The target is phosphoglycerate mutase from Bacillaceae.

Target sequence: MELYFFRHAQGQHVLRPPQSLQMLDPSLTEIGEAQADWLQKTFPVSTDDLFIISPLRRTIQTALIWTNDVHCQKIVHPFIGPRMFPLLSAESAYGCDQILKIETIKKEFPQLEMANIEEIHWQTGINTIPQDTFVDLAKQFITWCKSLNKDRIFIVSHDGTITAYRQYLGEAVTRDHFLGDIGWHRVTT

Starting binder sequence: MKYTDEEVKKEFERKAKKYYKNNSKGPFPNTLESYLERYKLYFEYFKESGDDKAVDYILSGGL

In silico complex, binder last:
Amino acid sequence: MELYFFRHAQGQHVLRPPQSLQMLDPSLTEIGEAQADWLQKTFPVSTDDLFIISPLRRTIQTALIWTNDVHCQKIVHPFIGPRMFPLLSAESAYGCDQILKIETIKKEFPQLEMANIEEIHWQTGINTIPQDTFVDLAKQFITWCKSLNKDRIFIVSHDGTITAYRQYLGEAVTRDHFLGDIGWHRVTT
Amino acid sequence: MKYTDEEVKKEFERKAKKYYKNNSKGPFPNTLESYLERYKLYFEYFKESGDDKAVDYILSGGL
């Protein structure tokens, strides 16, 4: 099974830090929209493909623009939400990384399925949880992916989160290995 | 630990170059110049704010 980790396209939160980092629910920029259109042309997908998407507008918009010409399964999952790498304290978290409420996603994006995950994980996400807790959740997520019987799965997530999963999967990575906008990394499991 | 202006400038330039290098499969329109311009802007905001917390976040993900 092939896991394709994609970082989302450029979001509004990057335009004017530190103030823009406190923006709740940042959308893609016009550049971010063009990047997602580029994915559609450069990395075509089929109706048999599965997308697993971080519970944020910028990751959802990236996936929806990328797949706008294809009807494929799309699942929102909190275990691929924003996570700082290396882990920082909760006081270092910014508003741009607050995950959307399930009801907001269902209302605005009715084509998306919601992963069957306990409500506490939808409330807290993974950004600031302890490393040992993250490892347990990462194990559950990867095990669940394997159970889906797909040849390949596309995961639309964040630079720190992707690096944390690469470390969990046994790669020697640091923050120097962060992907840029719409960058991707493939893992064979 | 708090950052000096020199440390932040160096780390932001290094991060811009790493993002470009790690994205070698080429998202248009993200060129090396576009990443350098982004991180030069971030350094100017750091000089205005002195916000070490924002530097920690920018270097550790979330962008």

Every structure here, and every verdict on whether a mutation helps, harms or preserves binding, is computed rather than measured.

Would a binder with Y to R at position 19, N to S at 23 and S to A at 60 bind less well than the starting baseline?

Result: Yes, it is predicted to bind less well, so the baseline stays. Binder R19 forms a salt bridge with target D159 but also sits near the positive target R7, which may offset the benefit. The shorter binder S23 loses the hydrogen bond to the target's D181 backbone.

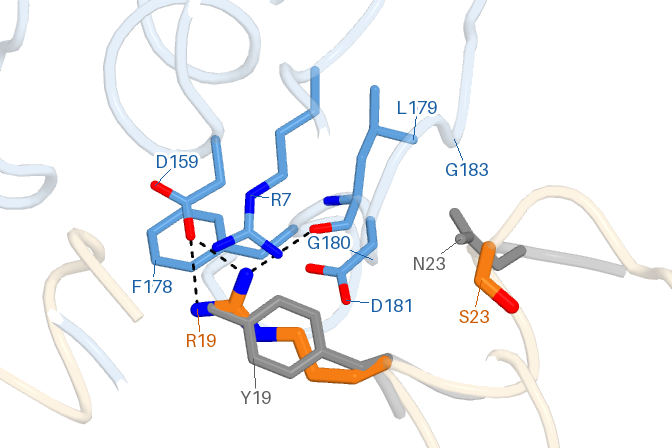
Y to R at position 19 and N to S at 23, old side chains gray and new orange, with target residues including R7, D159 and D181 in blue. These views use one predicted model apiece and draw its polar contacts as dashes; a bond that most other predictions lack is treated as absent in the text.

Do R to T at position 38, Y to F at 57 and S to I at 60 make the binder stickier?

Result: No, it is predicted to be far less sticky, with no reliable placement on the target. The mutations remove the charge that pairs with target D181 and the hydroxyl that bonds to target D97, and either could matter.

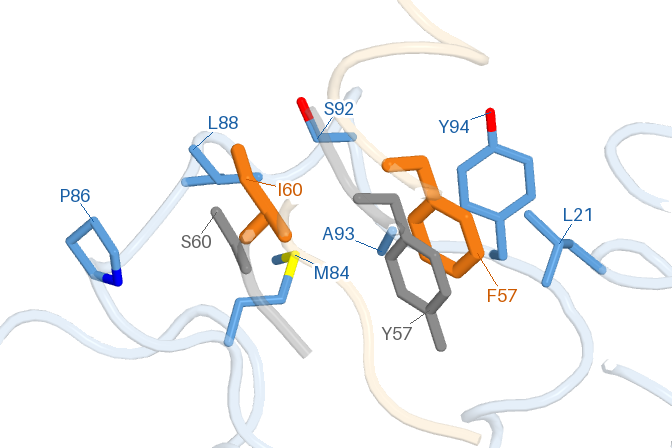
Y to F at position 57 and S to I at 60, overlaid on the baseline pose near target M84, L88 and Y94.

Does the binder lose or gain affinity with N to P at position 30, Y to I at 57 and G to S at 62?

Result: It loses a great deal of predicted affinity, and its position becomes uncertain. In the baseline, these residues hydrogen-bond to target Q35, D97 and D159, respectively. Proline and isoleucine side chains cannot replace the first two bonds.

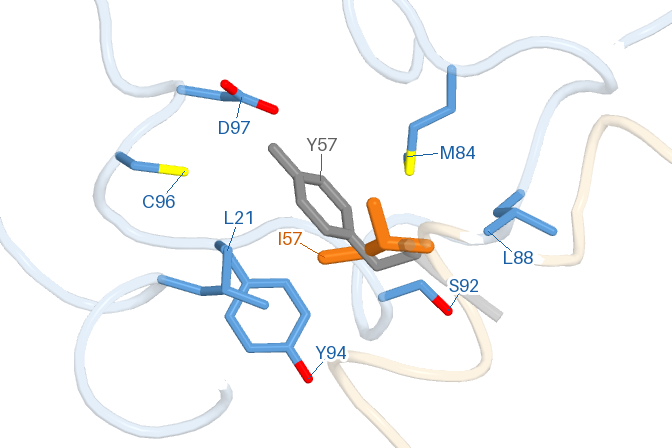
Y to I at position 57, overlaid on the baseline pose near target L21, Y94 and D97.

Would Y to F at position 35, L to M at 41 and A to P at 54 weaken binding?

Result: Yes, predicted binding is far weaker. Without its hydroxyl, binder F35 loses the hydrogen bond to the target's D181 backbone. Binder P54, lacking an amide hydrogen, loses the backbone bond to target Y94. New contact between binder M41 and target P17 apparently cannot compensate.

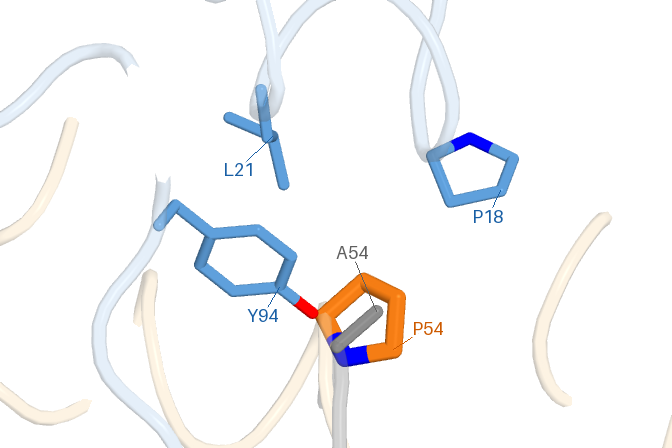
A to P at position 54, beside target P18, L21 and Y94.

Is the binder stickier with N to Y at position 23, Y to L at 57 and L to E at 63?

Result: No, it is modelled as much less sticky, and no dependable complex emerges. Possible costs include lost hydrogen bonds to target D181 and D97, and a charge replacing the leucine that rests against target V14.

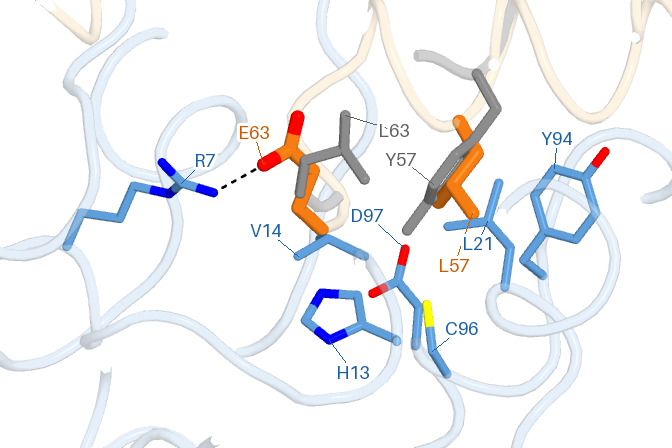
Y to L at position 57 and L to E at 63, with target V14, Y94 and D97.

Is affinity lost or gained with R to E at position 38, Y to F at 57 and G to N at 62?

Result: Predicted affinity falls steeply, leaving the binding geometry unclear. Binder E38 would put a negative charge near target D181, plausibly turning attraction into repulsion, while binder F57 again lacks the hydroxyl for target D97.

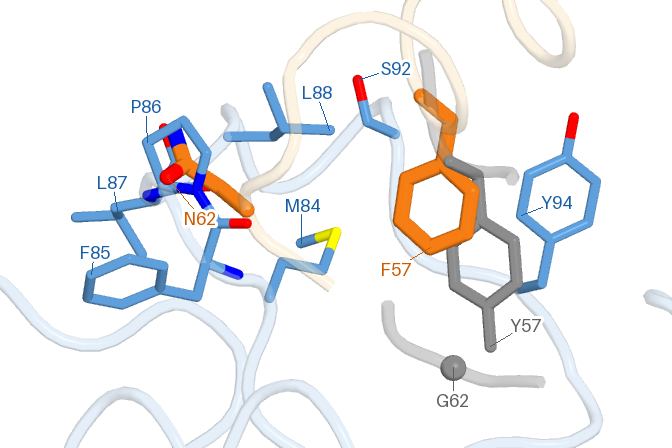
Y to F at position 57 and G to N at 62, overlaid on the baseline pose near target M84, F85 and Y94.

Would the mutant with K to L at position 18, F to L at 28 and L to N at 59 bind less well than the baseline?

Result: Yes, weaker binding is predicted. Binder positions 18 and 59 still touch target D176 and R175, and position 28 remains peripheral, so local contacts explain little. Elsewhere, hydrogen bonds to target D159 and Y94 disappear.

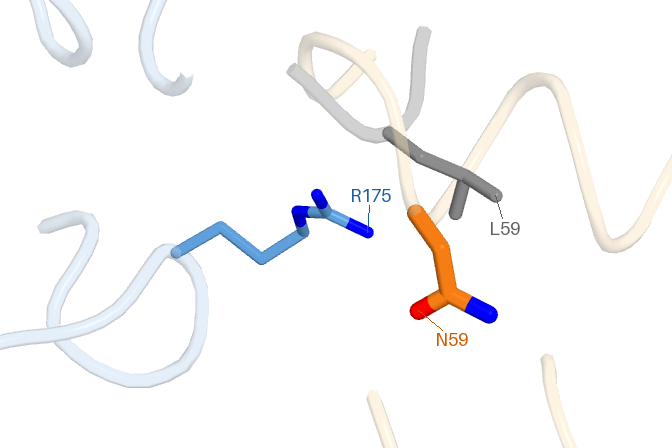
L to N at position 59, beside target R175.

Do N to T at position 23, K to Y at 53 and D to I at 56 make the binder stickier?

Result: No, it is predicted to be far less sticky and cannot be placed with confidence. Binder K53 and D56 only graze the target in the baseline, whereas N23 bonds to the target's D181 backbone. Threonine may miss that bond, though its effect is not isolated.

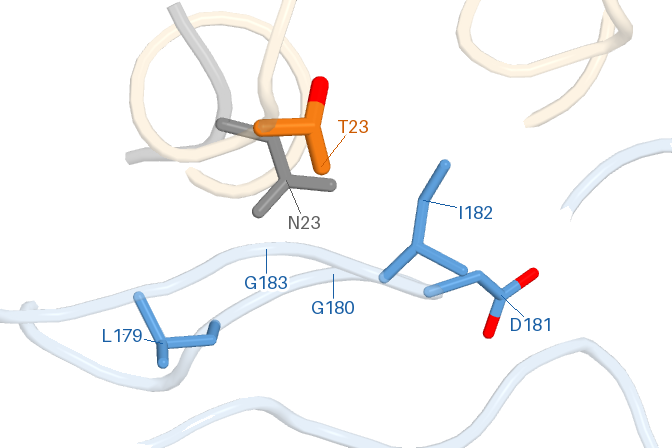
N to T at position 23, near target G180, D181 and I182.

Does the binder lose or gain affinity with Y to W at position 57 and I to S at 58?

Result: It loses heavily in predicted affinity, with no trustworthy bound structure. Tryptophan may fit poorly in the tyrosine's site among target L21, M84 and Y94, and serine offers little hydrophobic surface to target P17.

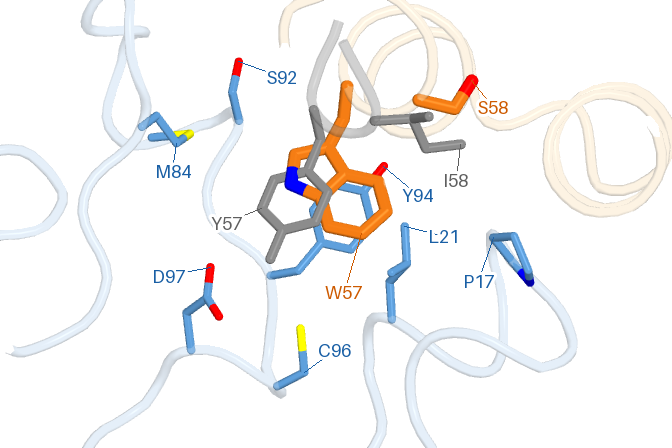
Y to W at position 57 and I to S at 58, overlaid on the baseline pose near target P17, M84 and Y94.

Would D to E at positions 51 and 56, with L to F at 63, weaken binding?

Result: Yes, computed binding is much weaker and the pose uncertain. The two acidic swaps preserve charge at the interface's edge. The new ring may be too bulky where binder L63 meets target V14 and R7, but that is conjecture.

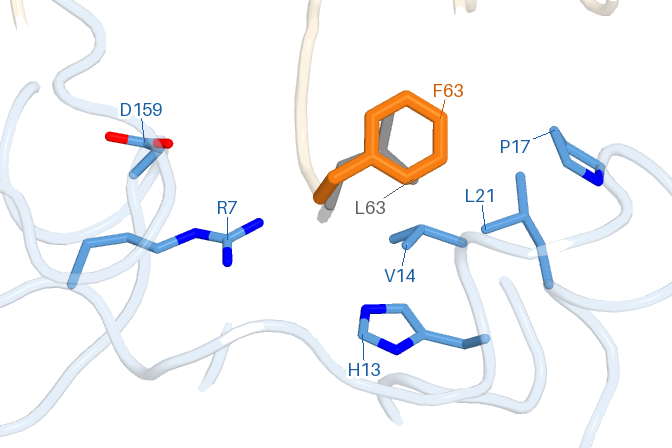
L to F at position 63, near target R7, H13 and V14.

Is the binder stickier with Y to M at position 19, S to I at 60 and G to V at 62?

Result: No, it is predicted to be far less sticky, and it shifts on the target. Binder positions 19 and 62 both lose hydrogen bonds to target D159, and position 60 loses its backbone pairing with target F85. Branched side chains may prevent the binder's tail from lying close.

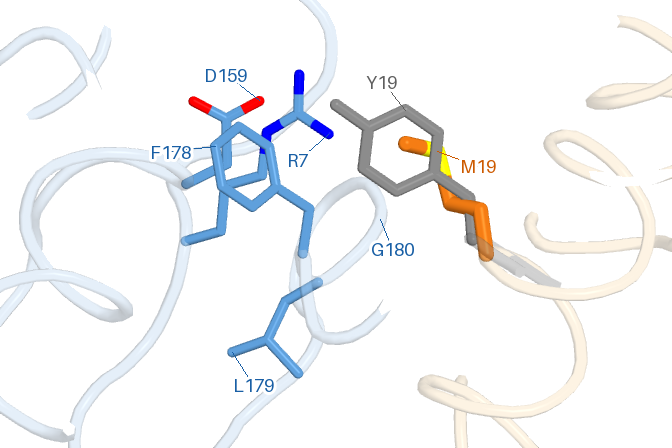
Y to M at position 19, near target D159, F178 and G180.

Is affinity lost or gained with P to A at position 27 and A to F at 54?

Result: Predicted affinity rises, and this mutant becomes the baseline. Binder F54 trades a backbone bond to target Y94 for packing against target P17, P18 and L21, a nonpolar patch suited to an aromatic ring. Binder A27 exchanges contact with target I182 for a backbone hydrogen bond to target W38. Either mutation could drive the gain.

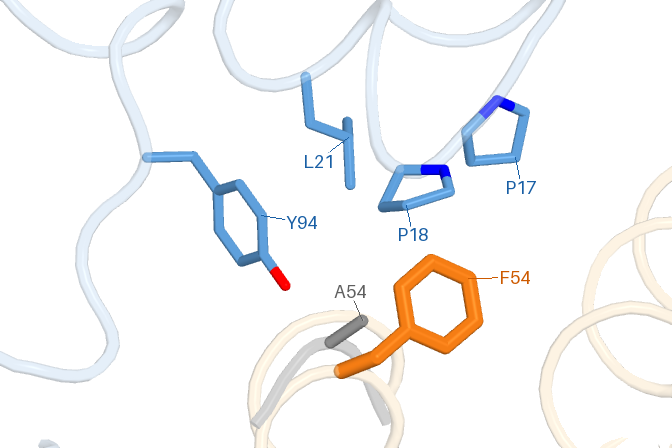
A to F at position 54, with target P17, P18, L21 and Y94.

Would the mutant with Y to F at positions 45 and 57 bind less well than this new baseline?

Result: Yes, it is predicted to bind far less well, though only two hydroxyls are removed. Binder F45 still finds contacts, moving from target P18 to R16 and P17. Binder F57 loses both the hydrogen bond to target D97 and contact with target M84, making it the likelier cause.

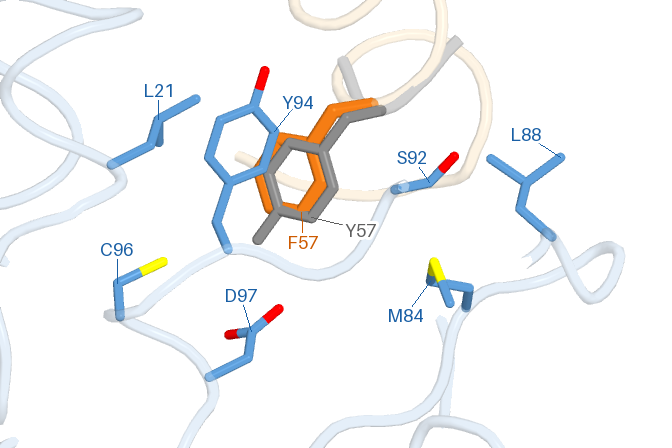
Y to F at position 57, among target L21, M84, Y94 and D97.

Do E to I at position 11, N to R at 23 and L to G at 63 make the binder stickier?

Result: No, it is modelled as about equally sticky, and the baseline stays. Binder R23 gives up hydrogen bonds to the target backbone from L179 to D181. New bonds may compensate: binder N22 and S24 reach target G180 and I182, and the binder's G63 backbone reaches target R7 and H13.

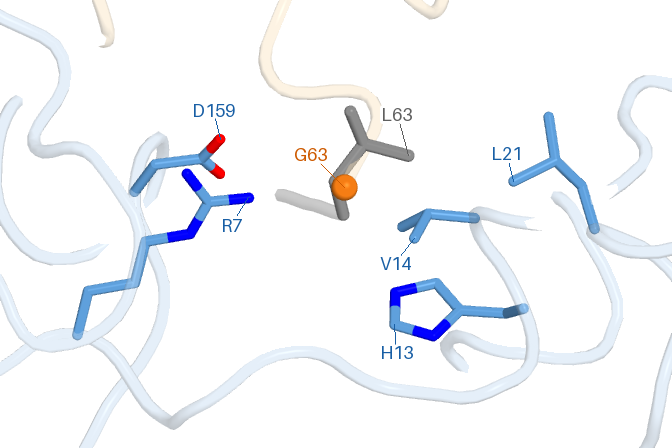
L to G at position 63, near target R7, H13 and V14.

Does the binder lose or gain affinity with K to M at position 15, Y to Q at 19 and F to Y at 28?

Result: It gains predicted affinity, and all three mutations join the baseline. Binder M15 lies against target R175 and F178, replacing a lysine that bonds to the R175 backbone but shares that residue's charge. Binder Q19 supplies a hydrogen bond to target D159 without adding charge near target R7. Binder Y28 keeps the contact with target W38. Their contributions cannot be separated here.

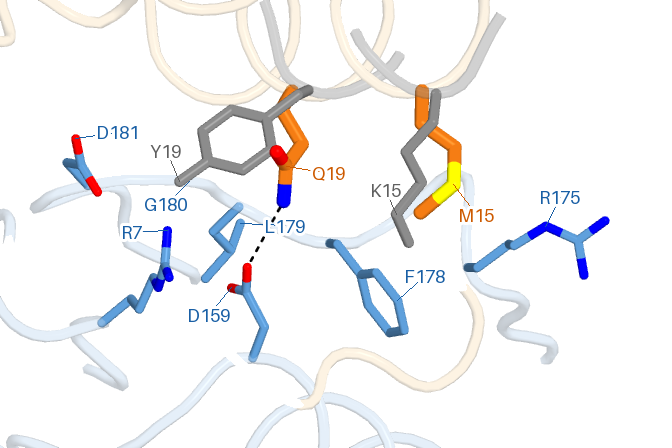
Y to Q at position 19 and K to M at 15, with target D159, R175 and F178.

Would Q to Y at position 19 and I to L at 58 weaken binding?

Result: Yes, predicted binding weakens. The restored tyrosine covers target F178 through G180 but misses the hydrogen bond to target D159. Binder position 58 only brushes target F178 either way, which suggests that losing glutamine is the main cost.

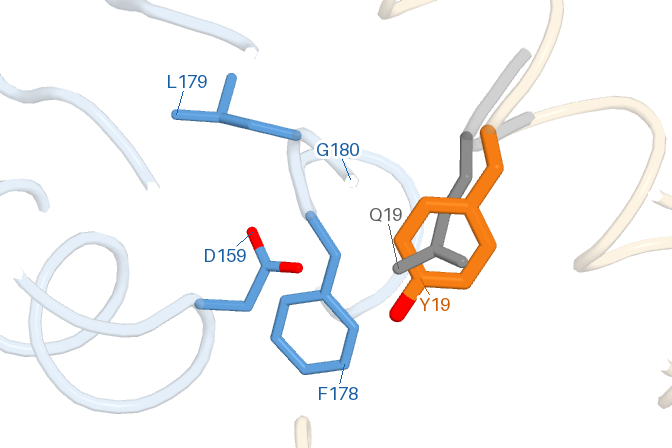
Q to Y at position 19, near target D159, F178, L179 and G180.

Is the binder stickier with R to F at position 38, Y to F at 57 and S to W at 60?

Result: No, it is predicted to be much less sticky. Binder W60 spreads across target F85, P86, L88 and R175, and binder F38 meets target V14 and L15. However, the salt bridge to target D181 and the hydrogen bond to target D97 vanish, and extra packing seems a poor substitute.

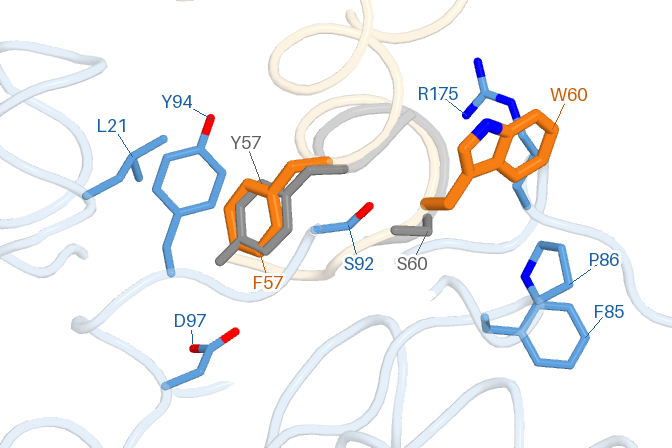
S to W at position 60 and Y to F at 57, with target F85, P86, D97 and R175.

Is affinity lost or gained with Y to H at position 35 and F to M at 54?

Result: Neither, as predicted affinity is about the same, so the baseline stays. Binder H35 loses hold of target G180 and D181. Binder M54 covers target P17 and P18 and regains the backbone bond to target Y94, perhaps balancing that loss.

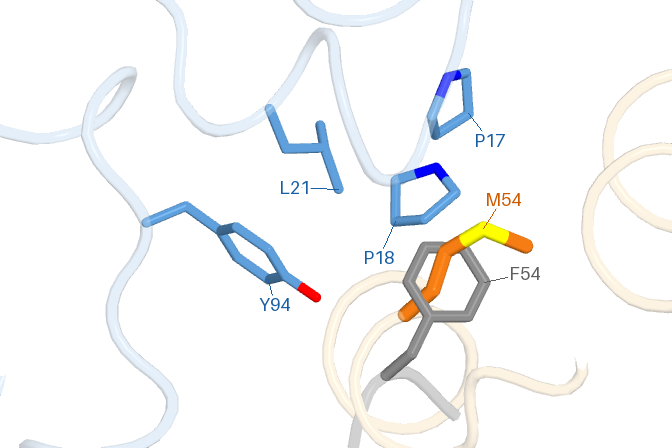
F to M at position 54, with target P17, P18, L21 and Y94.

The best design overall is predicted to bind far better than the start. It carries K to M at position 15, Y to Q at 19, P to A at 27, F to Y at 28 and A to F at 54.

Final binder sequence: MKYTDEEVKKEFERMAKKQYKNNSKGAYPNTLESYLERYKLYFEYFKESGDDKFVDYILSGGL

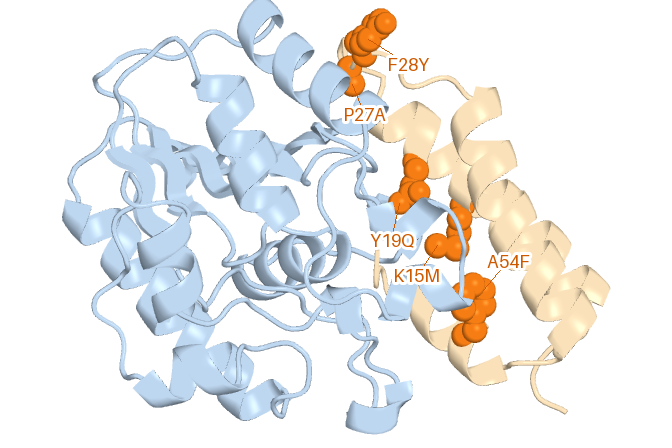
The final complex, target pale blue and binder pale orange, with side chains that differ from the start as orange spheres.

What does this target want from a binder?

The predictions favor polar partners for the target's aspartates, surrounded by nonpolar packing. On the binder, that means tyrosine at 57 for target D97, glutamine at 19 for target D159 and arginine at 38 for target D181, whose backbone also bonds to binder N23 and Y35. They also favor a sizeable hydrophobic side chain at 54 beside target P17, methionine at 15 against target R175 and F178, and an aromatic ring at 28 against target W38.

The predictions argue against replacing binder Y57, removing the positive charge at 38, or enlarging the small residues at 60 and 62. Every mutant doing so fares far worse, although each carries other mutations too, so these preferences remain inferences.